# A modelled nanobody interface on the sulfur carrier protein ThiS

## Sequences and site

The target is the sulfur carrier protein ThiS from Oceanospirillaceae, possibly one domain of it. ThiS proteins carry the sulfur used to build the thiazole part of thiamine. The binder is a nanobody, a single antibody domain that reaches its target mainly through three loops, CDR1 to CDR3.

Target sequence: MRLIINGEPYECRVYPGSLLALLQQLGFLSDDATAFSMRFVVALNQHIISSSRYASTALQEDDCIDVLSVITGG

Starting nanobody sequence: QVQLQESGGGLVQAGGSLRLSCAASGYPISSYNMGWYRQAPGKEREFVAAILVIGMTNYADSVKGRFTISRDNAKNTVYLQMNSLKPEDTAVYYCAAREPSPSGRIYWGQGTQVTVSS

Modelled complex:
Amino acid sequence: MRLIINGEPYECRVYPGSLLALLQQLGFLSDDATAFSMRFVVALNQHIISSSRYASTALQEDDCIDVLSVITGG
Amino acid sequence: QVQLQESGGGLVQAGGSLRLSCAASGYPISSYNMGWYRQAPGKEREFVAAILVIGMTNYADSVKGRFTISRDNAKNTVYLQMNSLKPEDTAVYYCAAREPSPSGRIYWGQGTQVTVSS
């Protein structure tokens, strides 16, 4: 599946069944010792998707996904 | 299999800086989520920093603002710039490469010792 992630072409190795699956594949939502857990906001085709909708949000070829870090202060 | 070789560890005074390198062979680092982990004696290995395939970075709260992860795809190398070092940063630091998939395999380097004296 071809996607545009943060302005760059991205080819998924495994077709994600949902936005949740994509975020897990990218390393955003891992529960193991290598967790890359971070606070972020996700937009799909310029529409913000809340975390409660990640699993129910389907993806299509050439979808534009923007993942933005929500980190304030150092 | 991808092979990872860390370097740049050593003894440094508190408040000092150190730069770790992780040279990869066999596979391009641009295809992996790359990370740094550390393990102090008697403690569990803990996450330090990561740079994802898509270029976004993440840090453990204990190092945020002091450490910077970066990569040089042309040299197939990942770096960890460590500033304002504290004695509690003393540990063996490990480079890791994870396939960007839900069940992706993780590959570890041998580790490099960092010792911060007060």

Nothing here is measured in a laboratory: structures are modelled, and each effect is judged by how a structure prediction model rates the interface. Residues are numbered sequentially along each chain.

The target site combines greasy and polar surface. Ile5, Tyr10, Leu26, Phe28, Phe36, Met38, Val67 and Leu68 offer nonpolar or aromatic contacts. Around them lie the polar Gln24 and Gln25, the positively charged Arg13 and the negatively charged Asp32. Each design below carries one substitution and is compared with the reference, the best design so far.

## CDR2 and the CDR3 tip

The first design changes Leu52 to Tyr, in the middle of the binder's CDR2. It is predicted to keep the affinity of the reference, here the starting nanobody. Neither version is placed dependably against ThiS, so no contacts can be read for the aliphatic leucine or the aromatic, partly polar tyrosine. The result has no structural explanation, and the reference stays unchanged.

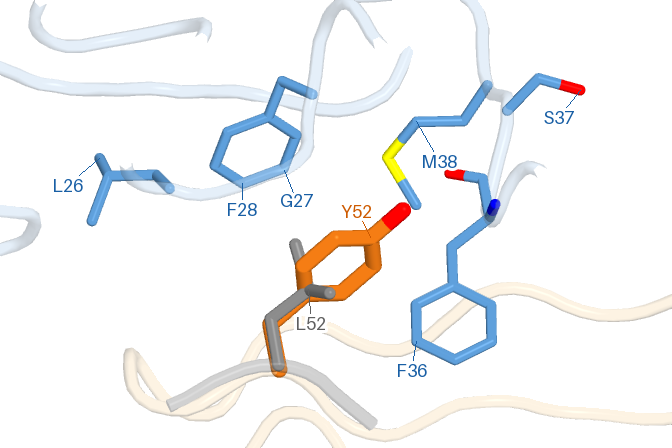
Close-up of Leu52 to Tyr, with the old side chain gray, the new one orange and target residues Leu26, Gly27, Phe28, Phe36, Ser37 and Met38 blue. Dashes in these pictures mark polar contacts in a single prediction; the text counts only contacts that most of the models share.

The next substitution is Gly104 to Pro, near the tip of CDR3. In this variant, the predicted bond with the target is plainly stronger than in the reference. Pro104 itself makes no lasting contact with ThiS. Proline is more rigid than glycine, so a steadier loop is a possible reason, though the contacts cannot confirm it. Pro104 is carried forward.

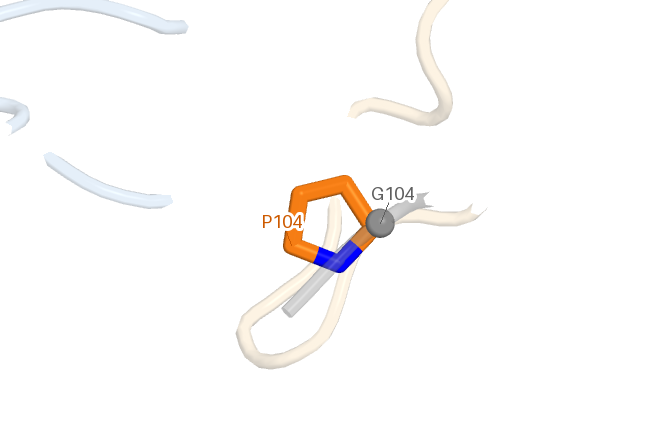
Close-up of Gly104 to Pro, with no target residue close enough to be drawn.

Ile54 to Leu, also in CDR2, leaves the modelled hold on the target much looser than in the reference. Ile54 rests against the target's Ile5 and Phe28, whereas the leucine variant has no reliable placement. Both side chains are nonpolar and similar in size, so the difference probably lies in their branching. The reference keeps Ile54.

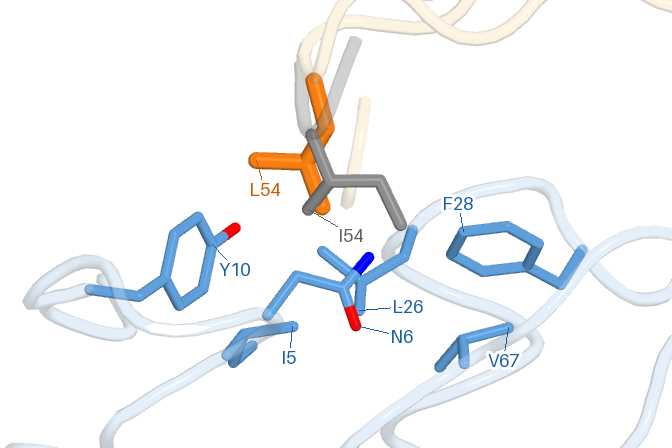
Close-up of Ile54 to Leu, with target residues Ile5, Asn6, Tyr10, Leu26, Phe28 and Val67.

Tyr59 to Ala, at the far end of CDR2, is expected to keep the affinity of the reference, with little change either way. Tyr59 has no stable contact with ThiS, and neither does Ala59. Removing the large aromatic ring therefore seems to take nothing from the interface. The reference retains Tyr59.

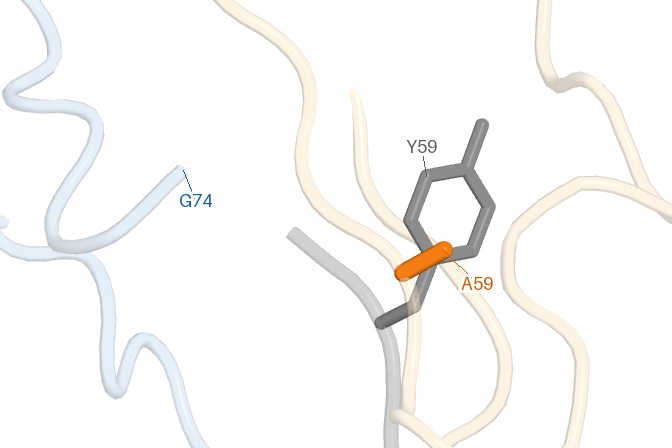
Close-up of Tyr59 to Ala, with target residue Gly74.

## CDR1 and central CDR2

In the Ser31 to Glu variant, which alters CDR1, the computed bond with the target is about as strong as in the reference. The backbone of residue 31 hydrogen-bonds to the target's Arg13 in both versions. Glu31 adds a salt bridge to that same arginine, a sensible pairing of opposite charges. Why this brings no predicted gain is not evident from the contacts. Ser31 stays in the reference.

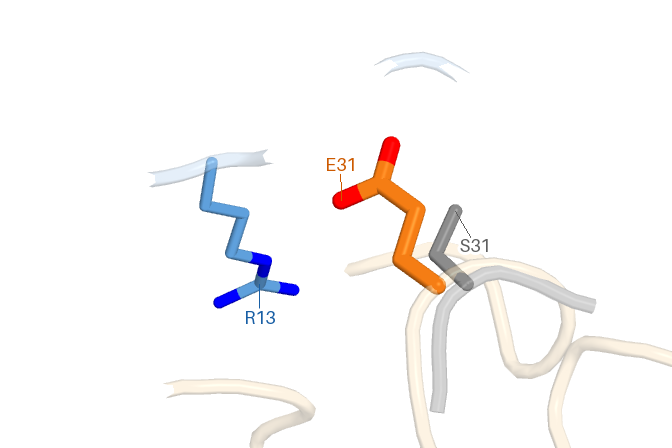
Close-up of Ser31 to Glu, with target residue Arg13.

Leu52 to Glu leaves the binder's modelled grip on the target far looser than the reference's. With Pro104 in place, Leu52 now lies against the target's Phe28. The glutamate variant loses any dependable placement. A negative charge is likely a poor substitute for a nonpolar side chain beside an aromatic ring. Leu52 remains.

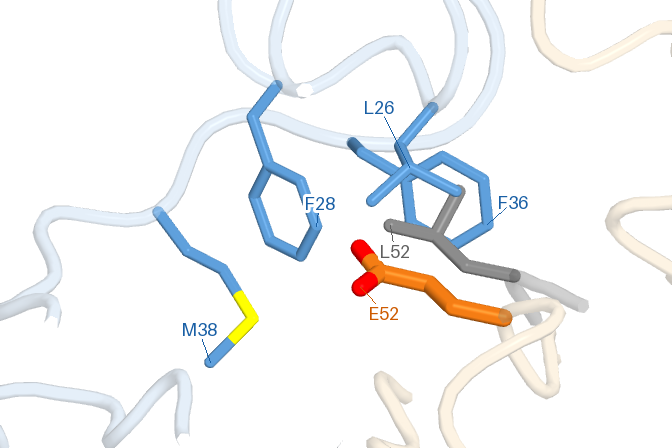
Close-up of Leu52 to Glu, with target residues Leu26, Phe28, Phe36 and Met38.

Tyr59 to Ser, back at the end of CDR2, is predicted to hold affinity at about the level of the reference. As with alanine, neither the old nor the new side chain keeps a contact with ThiS. A small polar group appears to be tolerated here as readily as a small nonpolar one. The reference does not change.

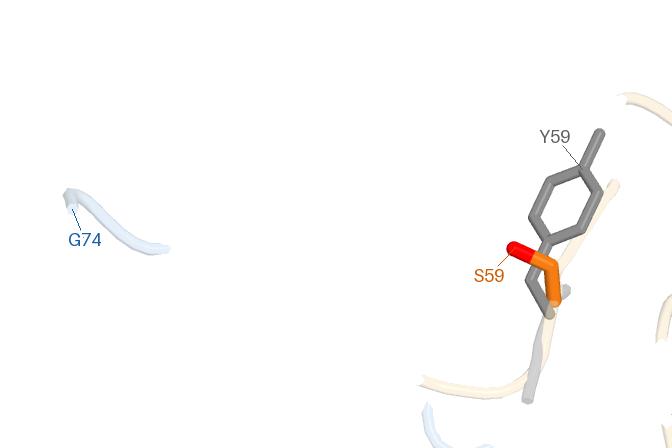
Close-up of Tyr59 to Ser, with target residue Gly74.

In the Val53 to Phe variant, the predicted bond with the target is much weaker than in the reference. Val53, in CDR2, sits against the target's Tyr10. With phenylalanine, no trustworthy arrangement of the two proteins emerges. The larger ring may be too bulky for the space that valine fills. Val53 is kept.

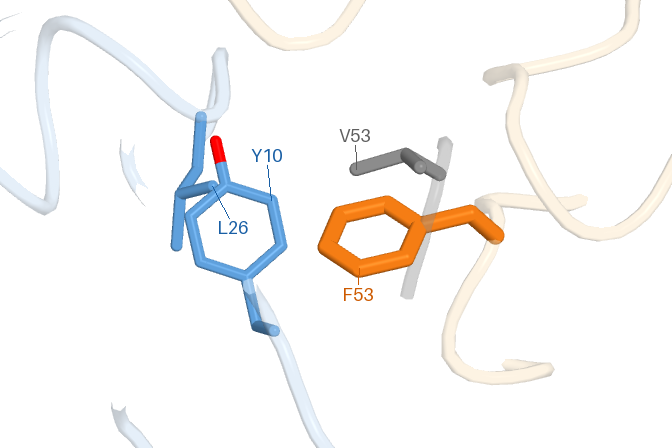
Close-up of Val53 to Phe, with target residues Tyr10 and Leu26.

## CDR3, CDR1 and the end of CDR2

Ser101 to Tyr, in CDR3, leaves the expected hold on the target looser than in the reference, a plain loss. The backbone of Ser101 hydrogen-bonds to the backbone of the target's Gln25, and the tyrosine variant offers no reliable contact to replace it. That bond does not use the serine side chain, so the bulk of tyrosine may be what disturbs it. Ser101 stays.

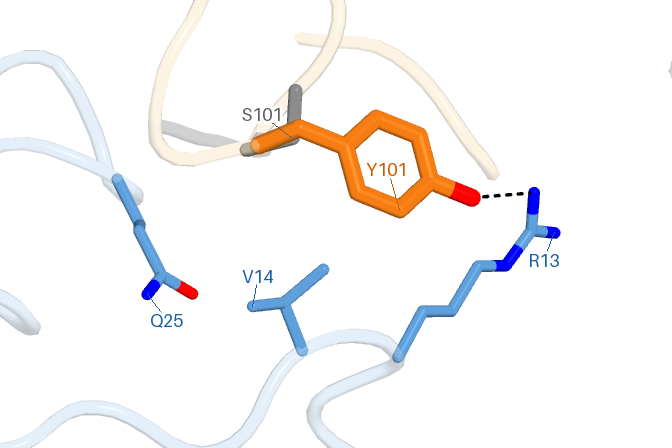
Close-up of Ser101 to Tyr, with target residues Arg13, Val14 and Gln25.

Tyr32 to Arg, in CDR1, is predicted to lose affinity for the target, again plainly. Tyr32 makes only slight contact with the target's Arg13, and the variant has no dependable placement. Arginine would bring a second positive charge close to Arg13, so repulsion is a plausible cause. Tyr32 remains in the reference.

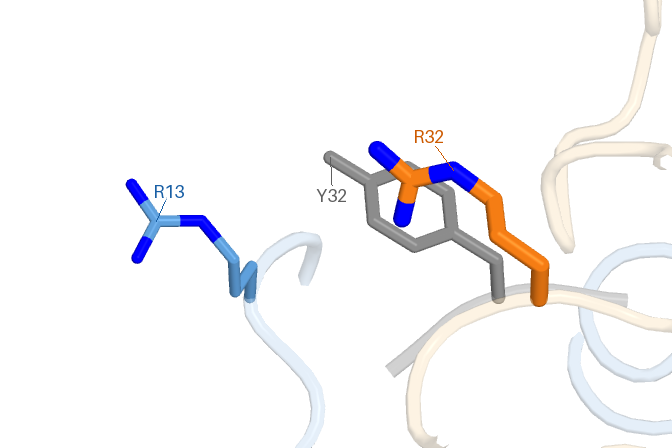
Close-up of Tyr32 to Arg, with target residue Arg13.

In the Tyr59 to Leu variant, the modelled bond with the target is about as strong as in the reference. Leu59 finds no lasting partner on ThiS, just like the tyrosine it replaces. A greasy side chain probably gains nothing where there is no steady target surface to cover. The reference stands.

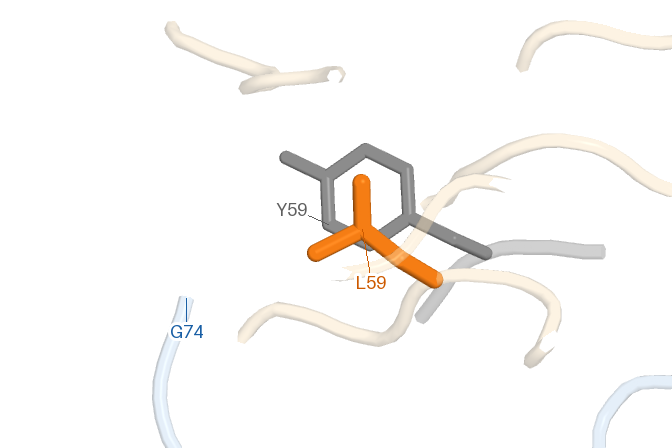
Close-up of Tyr59 to Leu, with target residue Gly74.

## The inner face of CDR2

Leu52 to Tyr, now made alongside Pro104, leaves the predicted hold on the target far tighter than in the reference. Leu52 touches Phe28, while Tyr52 covers both Phe28 and Met38. Elsewhere, the binder's Arg98 gains hydrogen bonds to the backbone of Gln24 and Gln25 and packs against Asp32. The broader aromatic surface probably helps, although the same substitution made no clear difference before Pro104 was present. Tyr52 is carried forward.

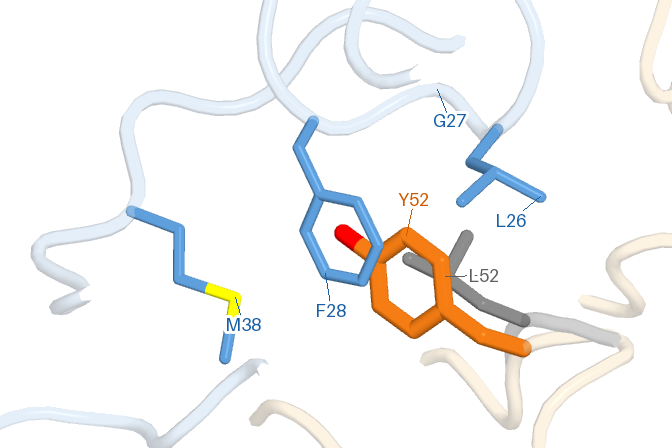
Close-up of Leu52 to Tyr, with target residues Leu26, Gly27, Phe28 and Met38.

Ala50 to Phe, at the start of CDR2, is expected to gain affinity for the target, a plain improvement. Ala50 has no stable contact with ThiS, whereas Phe50 packs against the target's Phe36. Contact between two aromatic side chains is a likely reason for the gain. Phe50 joins Tyr52 and Pro104 in the reference.

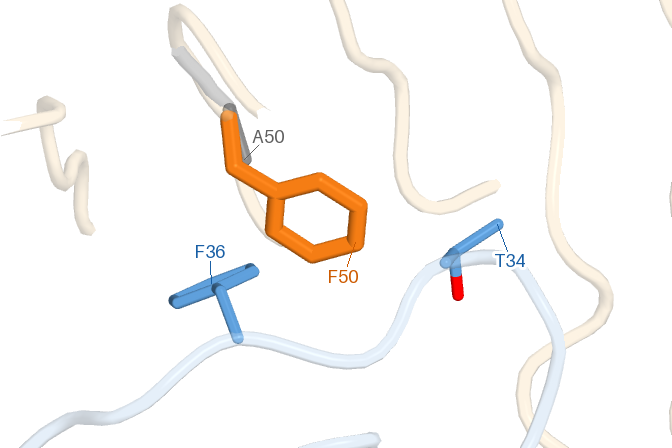
Close-up of Ala50 to Phe, with target residues Thr34 and Phe36.

## The CDR3 base and neighbouring CDR2

In the Arg98 to Lys variant, the computed bond with the target is much weaker than in the reference. Lys98 keeps the salt bridge to Asp32 and gains a hydrogen bond to Thr34, but loses the one to the Gln25 backbone. Some CDR2 contacts also disappear, while new ones form in CDR3. Charge alone is evidently not enough in the model; arginine's larger polar group may serve several partners better. Arg98 stays.

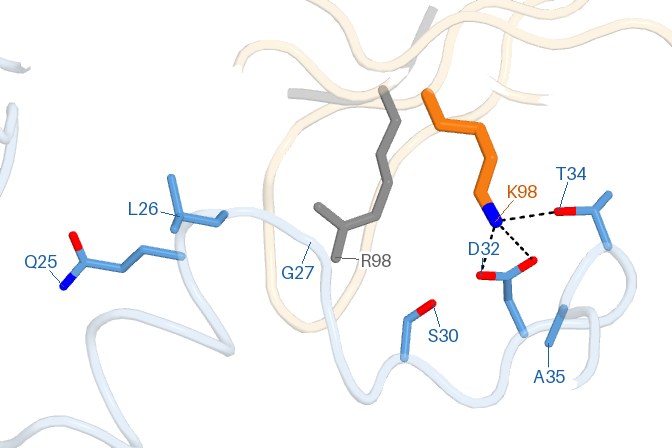
Close-up of Arg98 to Lys, with target residues Gln25, Leu26, Gly27, Ser30, Asp32, Thr34 and Ala35.

Tyr52 to Phe leaves the modelled hold far looser than in the reference. Both side chains pack on Gly27, Phe28, Phe36 and Met38, so lost packing at this position is not the explanation. The substitution removes only a hydroxyl group, yet hydrogen bonds from Tyr37 to Thr34 and from Arg98 to Gln25 vanish, as does packing of Ile106 on Asp32. The hydroxyl seems to matter, but the contacts do not show how. Tyr52 is kept.

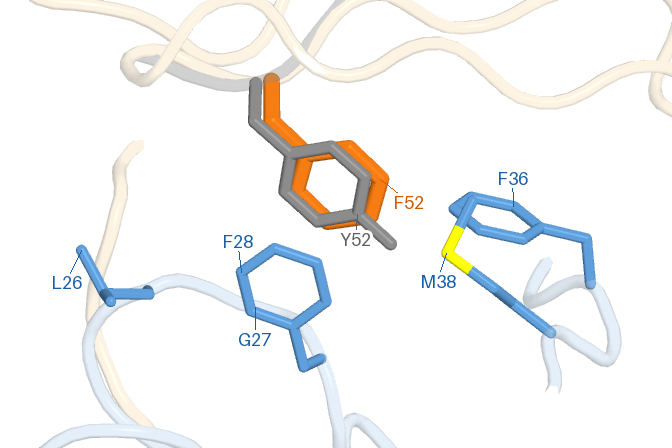
Close-up of Tyr52 to Phe, with target residues Leu26, Gly27, Phe28, Phe36 and Met38.

Val53 to Trp is predicted to lose a great deal of affinity for the target. Valine's contact with Tyr10 gives way to a variant without a dependable placement. As with phenylalanine, a large aromatic side chain is probably too big for this position. Val53 remains.

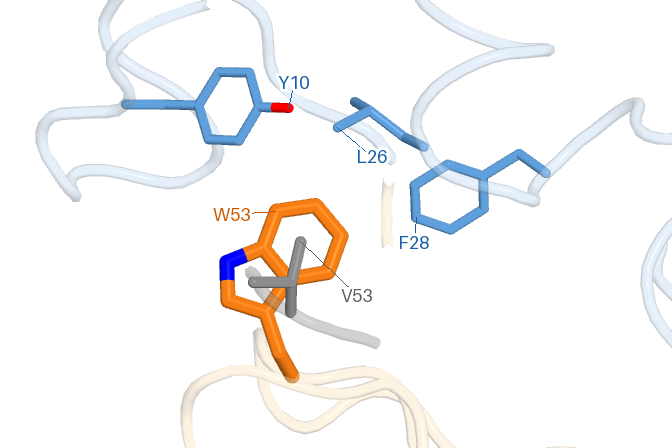
Close-up of Val53 to Trp, with target residues Tyr10, Leu26 and Phe28.

In the Tyr52 to Thr variant, the predicted bond with the target is far weaker than in the reference. Tyr52 spans Gly27, Phe28, Phe36 and Met38; Thr52 has no reliable placement. Threonine keeps a hydroxyl but lacks the ring, and is likely too small to cover this surface. The reference retains Tyr52.

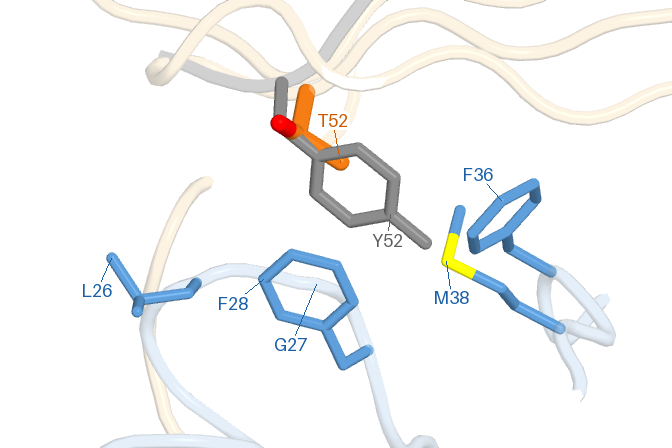
Close-up of Tyr52 to Thr, with target residues Leu26, Gly27, Phe28, Phe36 and Met38.

Pro102 to Ala, in CDR3, leaves the expected hold on the target far looser than in the reference. Pro102 packs against Val14 and Gln25, while Ala102 only grazes Gln24. Arg98 also trades its Gln25 and Asp32 contacts for a hydrogen bond to Ser30. The smaller alanine probably covers too little surface. Pro102 stays.

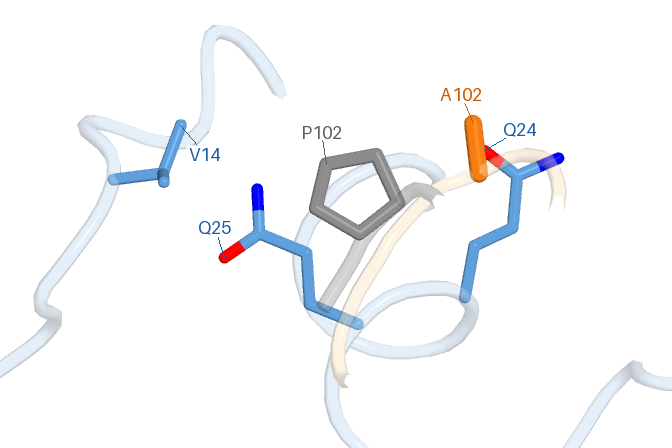
Close-up of Pro102 to Ala, with target residues Val14, Gln24 and Gln25.

## The complete interface

The best design overall carries Phe50, Tyr52 and Pro104, and its predicted binding is far stronger than that of the starting nanobody.

Final nanobody sequence: QVQLQESGGGLVQAGGSLRLSCAASGYPISSYNMGWYRQAPGKEREFVAFIYVIGMTNYADSVKGRFTISRDNAKNTVYLQMNSLKPEDTAVYYCAAREPSPSPRIYWGQGTQVTVSS

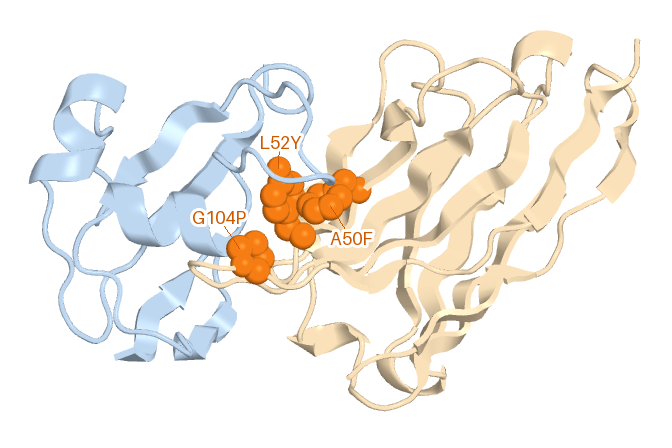
The whole final complex, with the target pale blue, the binder pale orange and the side chains that differ from the start shown as orange spheres.

## What ThiS favors in a binder

The predictions favor a CDR2 that covers the target's greasy patch with side chains of well-matched size. Position 52 favors tyrosine: phenylalanine, threonine and, earlier, glutamate all fare much worse, and the advantage over leucine appears only with Pro104 present. Phenylalanine at position 50 suits Phe36. Position 53 favors compact valine against Tyr10 over large aromatics, and position 54 favors isoleucine over leucine.

In CDR3, the predictions favor arginine at position 98, where it joins Asp32 to the Gln25 backbone; lysine's charge alone does not suffice. Proline at 102 and a small serine at 101 also suit the surface around Gln25. Proline at 104 helps without touching the target, for reasons that remain uncertain.

Near Arg13, added positive charge is best avoided at position 32, while a negative charge at position 31 forms a salt bridge without a predicted benefit. Position 59 tolerates every side chain tried, so it offers little leverage. The broad lesson is to match greasy surface with well-fitted nonpolar or aromatic groups, keep arginine facing Asp32, and avoid bulk where the fit is already close.